# Reading an antibody interface with a Nocardia DUF6221 family protein

The target, a DUF6221 family protein from Nocardia (possibly one domain of it): MTIEEFIEARLAEDEQIAQAAAGAPWSAPMPPWVHVEAKAIAADKERLGHLGYVGTIDRDIDRTHVIRHDPAHVLRQCAALRTALKTGKTTKEIAAIWSDHSDYEPGWMTDTE

The starting antibody Fv: VH: EVQLQQSGAELVKPGASVKLSCTASGFNITEVFMHWVKQRPEKGLEWIGRINTYVNRTKYDPKFQDKATITADTSSNTAYLQLSSLTSEDTAVYYCAGQVSRYIEYWGQGTTLTVSS VL: DIQMTQSPASLSASVGETVTITCRASGNIDNRLAWYQQKQGKSPQLLVYNANSLEDGVPSRFSGSGSGTQYSLKINSLQPEDFGSYYCQHTKTPLTTFGGGTKLEIK

Predicted starting complex, target first:
């Protein structure tokens, strides 16, 4: 598996999960709950029609982390990473986002051939 | 030439701790996962754990979770294995090993640890 | 956790014979398997990676095979330098394990 194939597989997985997840933005109007904002539900009523609730997270700081990384945020990150990948200059750093993945090869951090 | 040079033999008493070292030459340790492997004479190879030095994260076999601590110092290009609360069952040869791909490609020469009263 | 069961534990054979060593994984490892040779008093050395790919410098009389949970190392026409211990290792997950080893002795 090439480093580019590895990155593409990881991005595709993140995009697929984010596209299937509850809409965005997420917010925490009343601890401990995390919700999809009402405006986002209205814009995608066919998919989200019965869902405003995402889950509960007890600690304030953990809840802040979660709502900051909602599905729309993840999709924007993936798009930015795909643009950066096309330059060919940050490929090894992008792969290292997933350095704990079982298909990751630490030798990819070696400078180019 | 790629080499992993391990520290010399150790003779220690039960209950003590020891820190074994493994110094890389010919490559930067941030370009490998560094593994530690135990071998007793009548037993085979036992994987202890590894360190991902780029993100400074370790993984351990559960049986070594409370026995071993793996660290690295990228400035000296050296990985370490610390073993605590030593018993006679810790008497073995300990290898460091470098993973560049998905498999271990490089092995140190081994360090013999003898735990004896 | 995926456990590796290697057999036989020991094997006696003559120069010129063909031998087979096997490893069984407790779950599917998708050919993420390596074979190592360790000669007495020496460090292990990689022989085979990805279940069936020979490491550079390894003689063609060595071959790896298998899929899923069943894997084998075959050594055709044994030479005196082939005697020693052999280990399989899976790398399917970050929590990797070795097989119990096979000691190959001259008969």
């Amino acid at each position: 598996m090439t480093i580019e194939e590895f990155i593409e597989a990881r991005l595709a997985e993140d995009e697929q999960i984010a596209q299937a997840a509850a809409g965005a933005p997420w917010s925490a109007p009343m601890p401990p709950w995390v919700h999809v904002e009402a405006k986002a539900i209205a814009a995608d009523k066919e998919r989200l029609g019965h869902l405003g609730y995402v889950g509960t997270i007890d600690r304030d700081i953990d809840r802040t982390h979660v709502i900051r990384h909602d599905p729309a945020h993840v999709l924007r990150q993936c798009a930015a990473l795909r643009t950066a990948l096309k330059t060919g200059k940050t490929t090894k750093e992008i792969a290292a986002i997933w350095s704990d993945h079982s298909d990751y090869e630490p030798g990819w951090m070696t400078d180019t051939e | 030439e790629v080499q992993l040079q391990q520290s010399g033999a150790e003779l220690v008493k039960p209950g003590a701790s020891v820190k074994l070292s493994c110094t890389a030459s010919g490559f930067n340790i941030t370009e490998v996962f560094m593994h530690w492997v135990k071998q007793r004479p009548e037993k085979g190879l036992e994987w202890i754990g590894r360190i991902n030095t780029y993100v400074n994260r370790t993984k351990y076999d559960p049986k070594f979770q409370d026995k071993a601590t793996i660290t690295a110092d990228t400035s000296s290009n050296t990985a370490y294995l610390q073993l605590s609360s030593l018993t006679s069952e810790d008497t073995a040869v300990y290898y460091c090993a470098g993973q560049v791909s998905r498999y271990i490609e490089y092995w140190g020469q081994g360090t013999t640890l003898t735990v004896s009263s | 956790d995926i456990q590796m069961t290697q057999s036989p534990a020991s094997l006696s054979a003559s120069v010129g014979e063909t031998v087979t060593i096997t490893c069984r994984a407790s779950g599917n490892i998708d050919n993420r398997l390596a074979w190592y040779q360790q000669k007495q008093g020496k460090s292990p050395q990689l022989l085979v990676y990805n279940a069936n790919s020979l490491e550079d410098g390894v003689p063609s009389r060595f071959s790896g095979s298998g899929s899923g949970t069943q894997y084998s190392l075959k050594i055709n026409s044994l030479q005196p330098e082939d005697f020693g211990s052999y280990y399989c290792q899976h790398t399917k997950t970050p929590l990797t394990t070795f097989g119990g080893g096979t000691k190959l002795e001259i008969k």

The site covers a helical patch of the target around K92, E93 and A96, and an acidic loop from S99 to D111. Antibody residues are marked heavy or light and numbered sequentially along each chain; unmarked residues belong to the target. Nothing here is measured: every structure and outcome is a model's prediction. The starting design is the first lead.

## Step 1

Problem: Heavy V32 and heavy Q99 graze P106, and light K92 grazes target S102. I'm curious whether heavy V32Y, heavy Q99R and light K92L leave the target held more firmly.

Solution: No, far less firmly, the model predicts, and no reliable pose emerges. Larger heavy-chain residues may crowd the loops, but no mutation is tested alone.

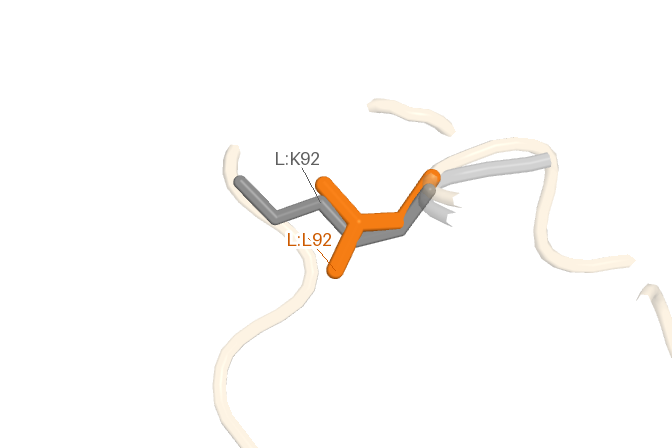
Light K92L overlaid on the earlier pose, with no target residue near enough to draw; close-ups show old side chains gray, new ones orange and target residues blue. In every panel, a dashed line is a polar contact in that particular model; only those that persist from model to model count as bonds in the text.

## Step 2

Problem: Heavy Y54 rests against A96 and M109, heavy V55 brushes S99, and heavy S101 skims Y104, E105 and P106. Do heavy Y54E, V55P and S101A tighten or loosen binding?

Solution: Predicted binding is much looser, with no dependable pose. A charge against nonpolar A96 and M109 could be costly, as could a proline stiffening CDR-H2.

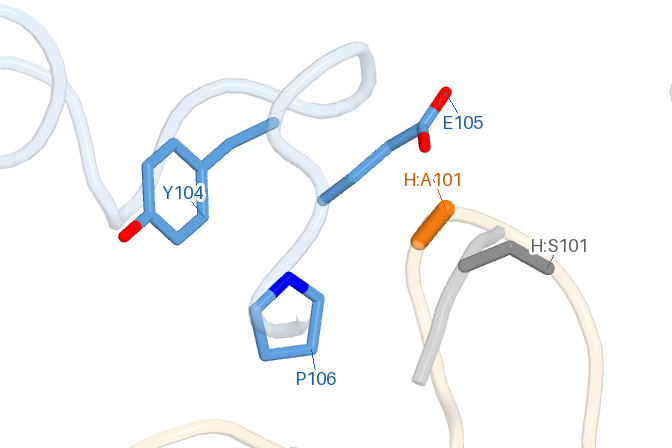
Heavy S101A overlaid on the earlier pose, beside Y104, E105 and P106.

## Step 3

Problem: Heavy F33 lies against Y104 and P106, while light R32 forms a salt bridge with D103. Are heavy F33L and light R32K expected to enhance or reduce affinity?

Solution: They are expected to reduce it sharply, and the complex becomes uncertain. Leucine stays hydrophobic and lysine positive, so shape may matter at either position.

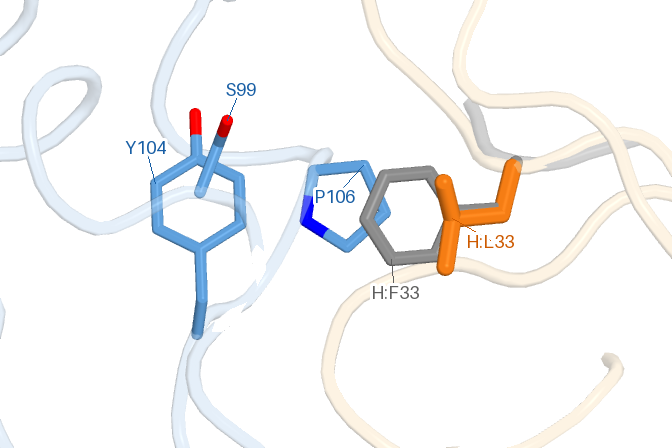
Heavy F33L overlaid on the earlier pose, near S99, Y104 and P106.

## Step 4

Problem: Heavy S101, in CDR-H3, only skims Y104, E105 and P106. After heavy S101P, does the antibody bind more or less avidly?

Solution: Far less avidly in the prediction, which finds no convincing pose. Proline restricts the backbone and may distort a loop whose neighboring residues grip the target.

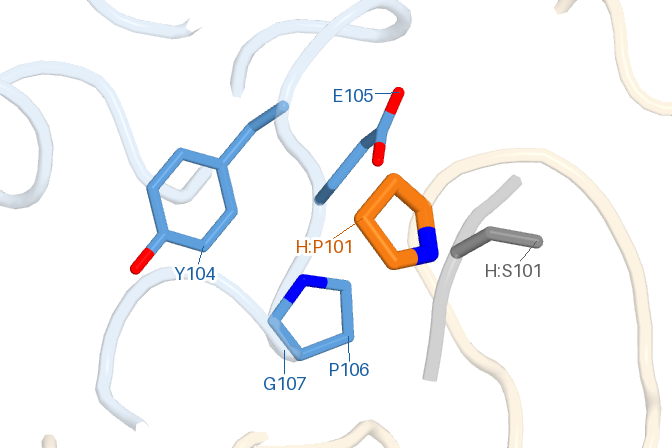
Heavy S101P overlaid on the earlier pose, near Y104, E105, P106 and G107.

## Step 5

Problem: Heavy E31 and heavy V100 hydrogen-bond to G107, backbone to backbone. Heavy E31 also touches M109 and T110, and heavy R57 pairs with D100. Would heavy E31L, R57E and V100A compromise the hold?

Solution: Yes, severely, according to the model, which cannot settle on a pose. The charge reversal removes a salt bridge, but the other mutations could equally be responsible.

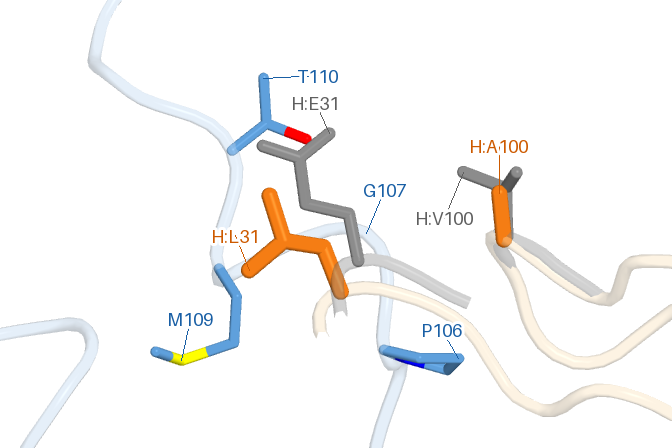
Heavy E31L and V100A overlaid on the earlier pose, near P106, G107, M109 and T110.

## Step 6

Problem: Does heavy F33L alone, replacing the ring against Y104 and P106, leave the target bound more firmly?

Solution: No, predicted binding is far weaker, without a trustworthy pose. This mutation could account for step 3 by itself. Tyrosine and proline both stack well on a flat aromatic face, which leucine lacks.

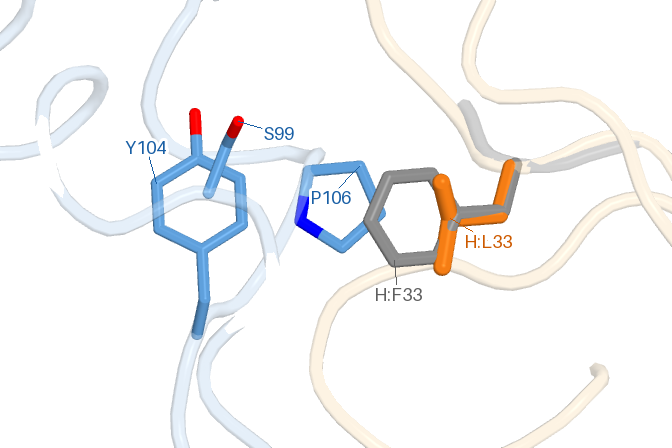
Heavy F33L overlaid on the earlier pose, beside S99, Y104 and P106.

## Step 7

Problem: Heavy V100 meets the target through its backbone hydrogen bond to G107. Would you tell me whether heavy V100R binds more tightly or more loosely than the current lead?

Solution: More tightly, by prediction, and it becomes the current lead. Arginine keeps the backbone bond, presses against G107 and hydrogen-bonds to T110. Its length and polar tip probably reach a partner that valine cannot.

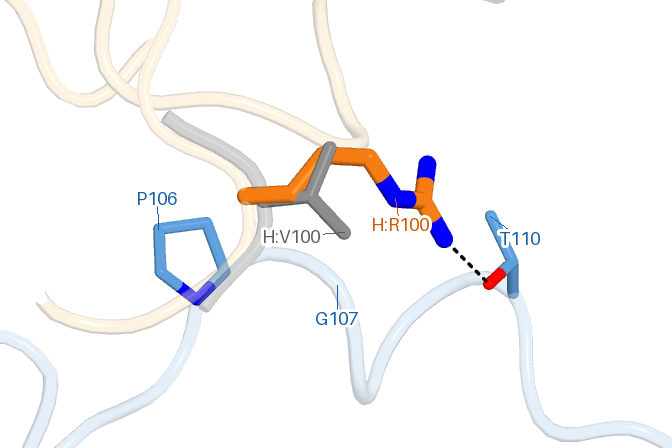
Heavy V100R with P106, G107 and T110.

## Step 8

Problem: Heavy R102 lies against D103 and forms a salt bridge with it. Is heavy R102S expected to enhance or reduce affinity?

Solution: A large reduction is expected, with no reliable pose. Short, neutral serine presumably supplies neither the packing nor the charge that suits D103.

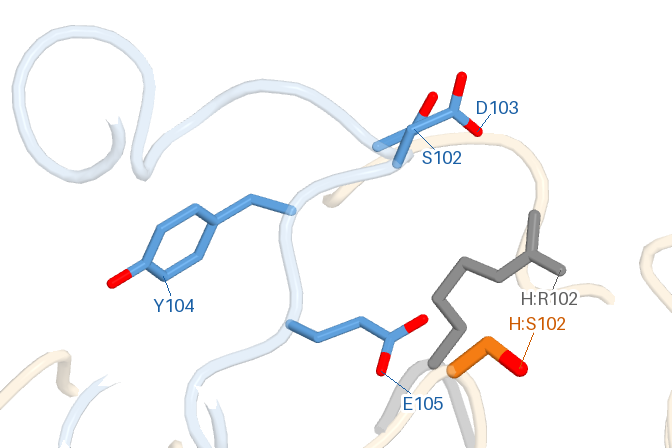
Heavy R102S overlaid on the earlier pose, near target S102, D103, Y104 and E105.

## Step 9

Problem: Heavy E31 bonds to the G107 backbone and touches T110; heavy Y54 covers A96 and M109. After heavy E31D and Y54F, is binding more or less avid?

Solution: Less avid, the model suggests, so the current lead stays. Both new residues keep the same partners, and the contacts do not explain the decline.

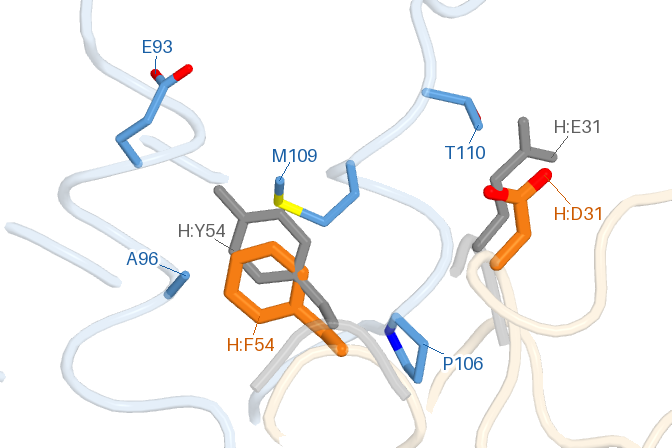
Heavy E31D and Y54F with E93, A96, P106, M109 and T110.

## Step 10

Problem: In CDR-H2, heavy N52 hydrogen-bonds to S99, heavy Y54 covers A96 and M109, and heavy R57 pairs with D100. Would heavy N52H, Y54F and R57E compromise the hold?

Solution: Unlikely; the predicted hold tightens, and all three carry forward. Heavy H52 trades the S99 bond for packing against Y104, and heavy F54 additionally reaches E93. Heavy E57 sits near the like-charged D100, normally a penalty, but heavy K59 now forms a salt bridge with D100 and light P94 leans against it. This rearrangement may offset the repulsion; no single mutation can be credited.

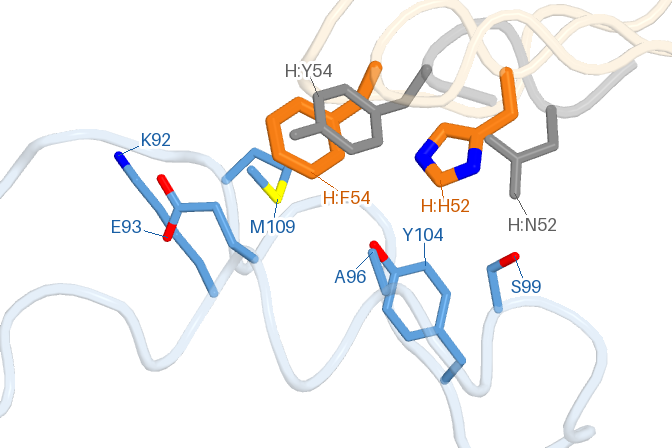
Heavy Y54F and N52H with K92, E93, A96, S99, Y104 and M109.

## Step 11

Problem: Heavy F33 still lies against Y104 and P106. I wonder whether heavy F33W holds the target more firmly than the current lead does.

Solution: No, far less firmly in the model, and the pose is uncertain. Since leucine also fares badly, this spot seems to need a ring of phenylalanine's size.

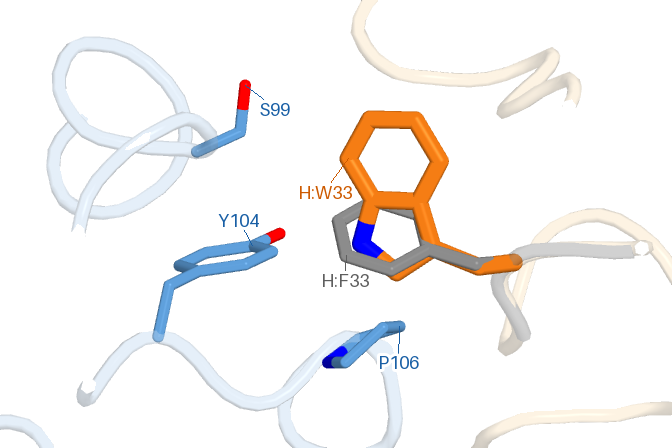
Heavy F33W overlaid on the earlier pose, near S99, Y104 and P106.

## Step 12

Problem: Heavy E31 contacts G107 and T110, heavy F54 spans E93, A96 and M109, and heavy E57 sits near D100. Do heavy E31V, F54V and E57N tighten or loosen binding?

Solution: They loosen predicted binding greatly, leaving no credible pose. Any relief of repulsion at D100 may be outweighed by losing the ring on the helix or the acid at heavy 31.

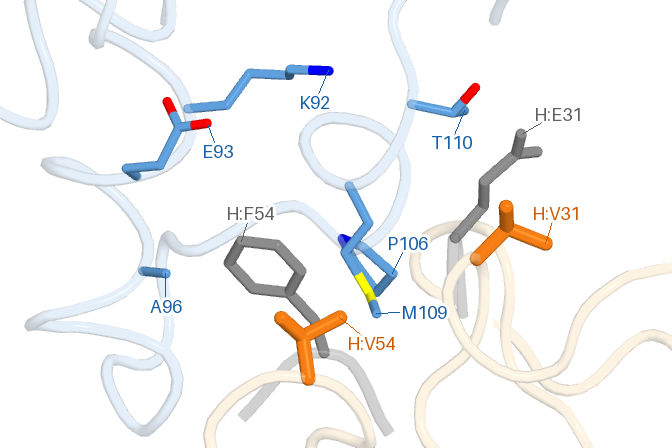
Heavy E31V and F54V with K92, E93, A96, P106, M109 and T110.

## Step 13

Problem: Light T91, in CDR-L3, just brushes target S102. Is light T91K expected to enhance or reduce affinity?

Solution: Neither; expected affinity is about the same, and the mutation is not kept. Lysine likewise only brushes S102, and its charge apparently finds no partner.

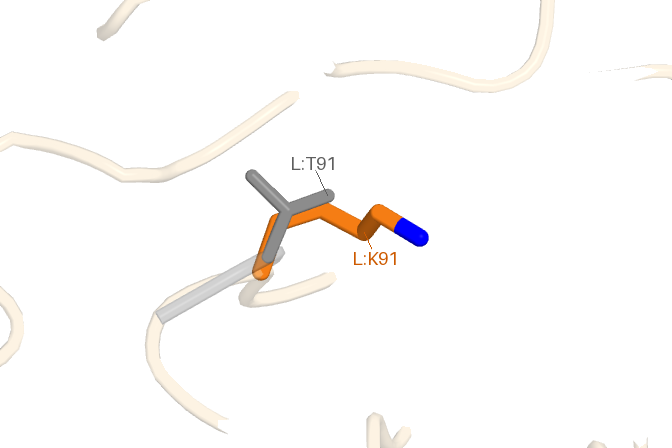
Light T91K, with no target residue near enough to draw.

## Step 14

Problem: Heavy E31 contacts G107 and T110. Light R32 now rests on and hydrogen-bonds to target S102, besides pairing with D103. After heavy E31D and light R32N, is binding more or less avid?

Solution: More avid, the model predicts, and both enter the current lead. Heavy D31 keeps the old contacts and adds a salt bridge with target K92. Heavy F54 shifts from M109 to K92, and heavy R100 gains a bond to the T110 backbone. Light N32 loses the salt bridge and merely grazes S102.

The heavy-chain gains may outweigh that loss. Yet heavy E31D makes no such bridge in step 9, so its value probably depends on its surroundings.

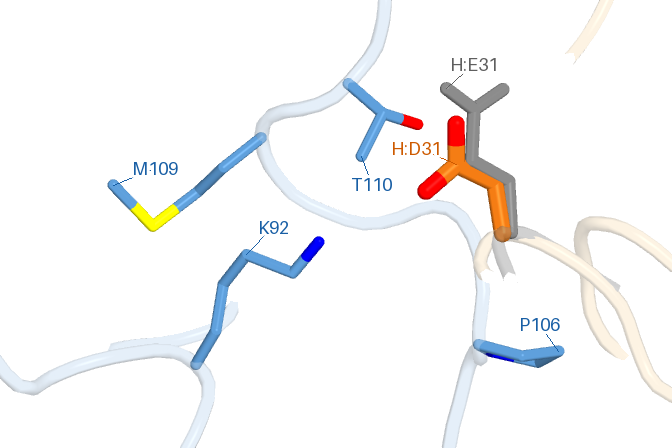
Heavy E31D with target K92, P106, M109 and T110.

## Step 15

Problem: Heavy S101 now rests against E105, and light P94 against D100. Would heavy S101F and light P94R compromise the hold?

Solution: Yes, badly, by prediction, and no dependable pose remains. Phenylalanine may overcrowd CDR-H3, or removing proline may reshape CDR-L3.

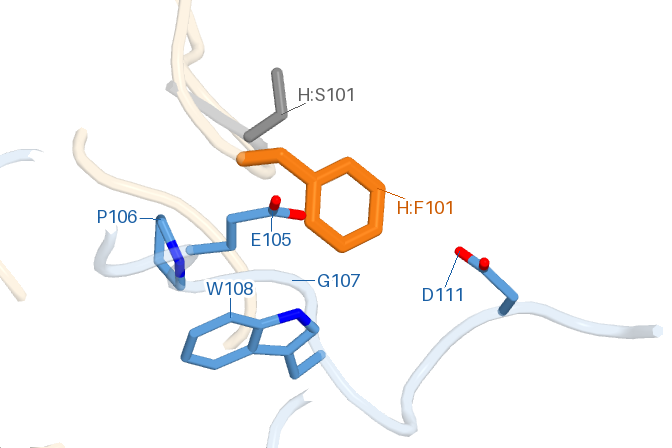
Heavy S101F overlaid on the earlier pose, near E105, P106, G107, W108 and D111.

## Step 16

Problem: Heavy R100 packs against G107 and hydrogen-bonds to both it and T110; light P94 touches D100. Do heavy R100G and light P94G leave the target bound more firmly?

Solution: No, computed binding is far weaker, with no reliable pose. Glycines remove side-chain contacts and add flexibility, which could hurt either loop.

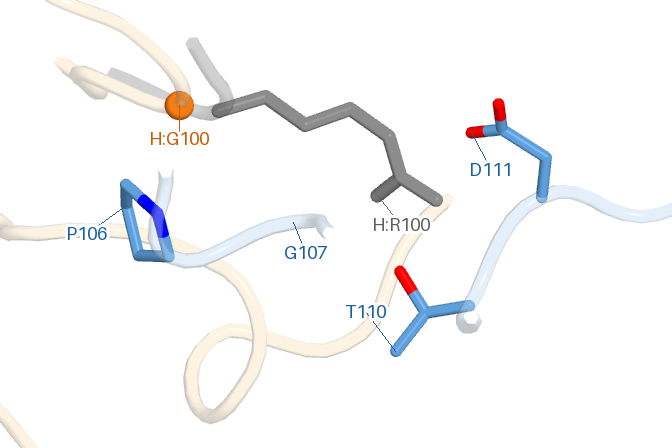
Heavy R100G overlaid on the earlier pose, near P106, G107, T110 and D111.

## Step 17

Problem: Heavy R100 holds G107 and both the backbone and side chain of T110. Does heavy R100E bind more tightly or more loosely?

Solution: Much more loosely, the model says, without a convincing pose. Glutamate cannot donate arginine's side-chain hydrogen bonds and may be repelled by the acidic loop, which could explain why neutral valine is tolerated here.

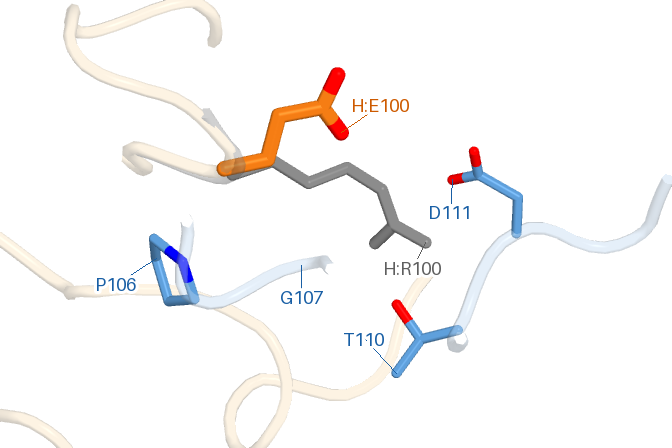
Heavy R100E overlaid on the earlier pose, beside P106, G107, T110 and D111.

## Step 18

Problem: Heavy D31 pairs with target K92 and contacts G107 and T110, while light K92 grazes target S102. Are heavy D31G and light K92F expected to enhance or reduce affinity?

Solution: They are expected to reduce it greatly, and the pose becomes uncertain. Glycine cannot form the salt bridge, though the light-chain mutation may contribute too.

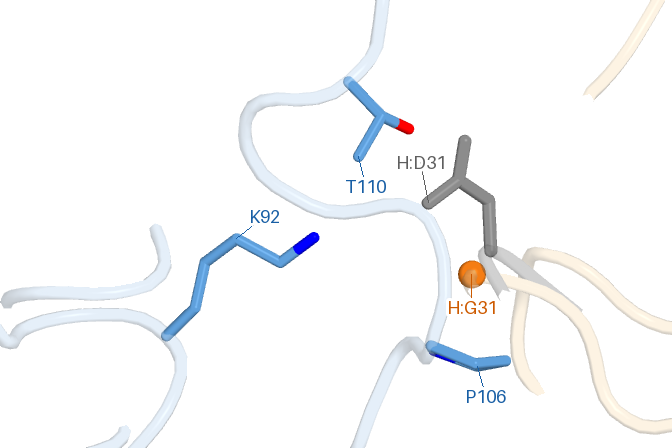
Heavy D31G overlaid on the earlier pose, near target K92, P106 and T110.

## What the target wants

The best design comes from step 14 and carries heavy E31D, N52H, Y54F, R57E and V100R, plus light R32N. It has a confidently modelled interface and is predicted to bind far better than the start.

Its sequence: VH: EVQLQQSGAELVKPGASVKLSCTASGFNITDVFMHWVKQRPEKGLEWIGRIHTFVNETKYDPKFQDKATITADTSSNTAYLQLSSLTSEDTAVYYCAGQRSRYIEYWGQGTTLTVSS VL: DIQMTQSPASLSASVGETVTITCRASGNIDNNLAWYQQKQGKSPQLLVYNANSLEDGVPSRFSGSGSGTQYSLKINSLQPEDFGSYYCQHTKTPLTTFGGGTKLEIK

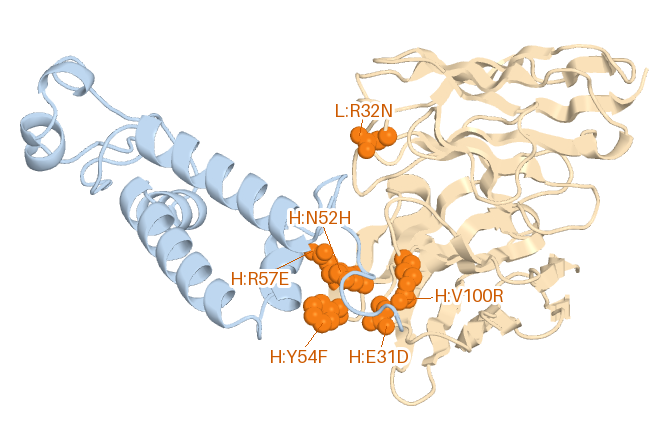
The final complex, with the target pale blue, the antibody pale orange and side chains that differ from the start as orange spheres.

The predictions favor an interface carried mainly by the heavy chain. Single mutations support phenylalanine at heavy 33 against Y104 and P106, arginine at heavy 100 reaching T110, and arginine at heavy 102 facing D103.

With less direct evidence, they favor an acid at heavy 31 near target K92, an aromatic ring at heavy 54 on the helix, and histidine at heavy 52 beside Y104. In the final model, positive heavy R50 and K59 pair with D100, light P94 rests against it, and the backbones of heavy 31 and 100 hold G107.

The predictions argue against leucine or tryptophan at heavy 33, glutamate at heavy 100, proline at heavy 101 and serine at heavy 102. Replacing heavy 31 with a nonpolar residue or glycine, or removing the ring at heavy 54, also looks risky, though each is tested only alongside other mutations.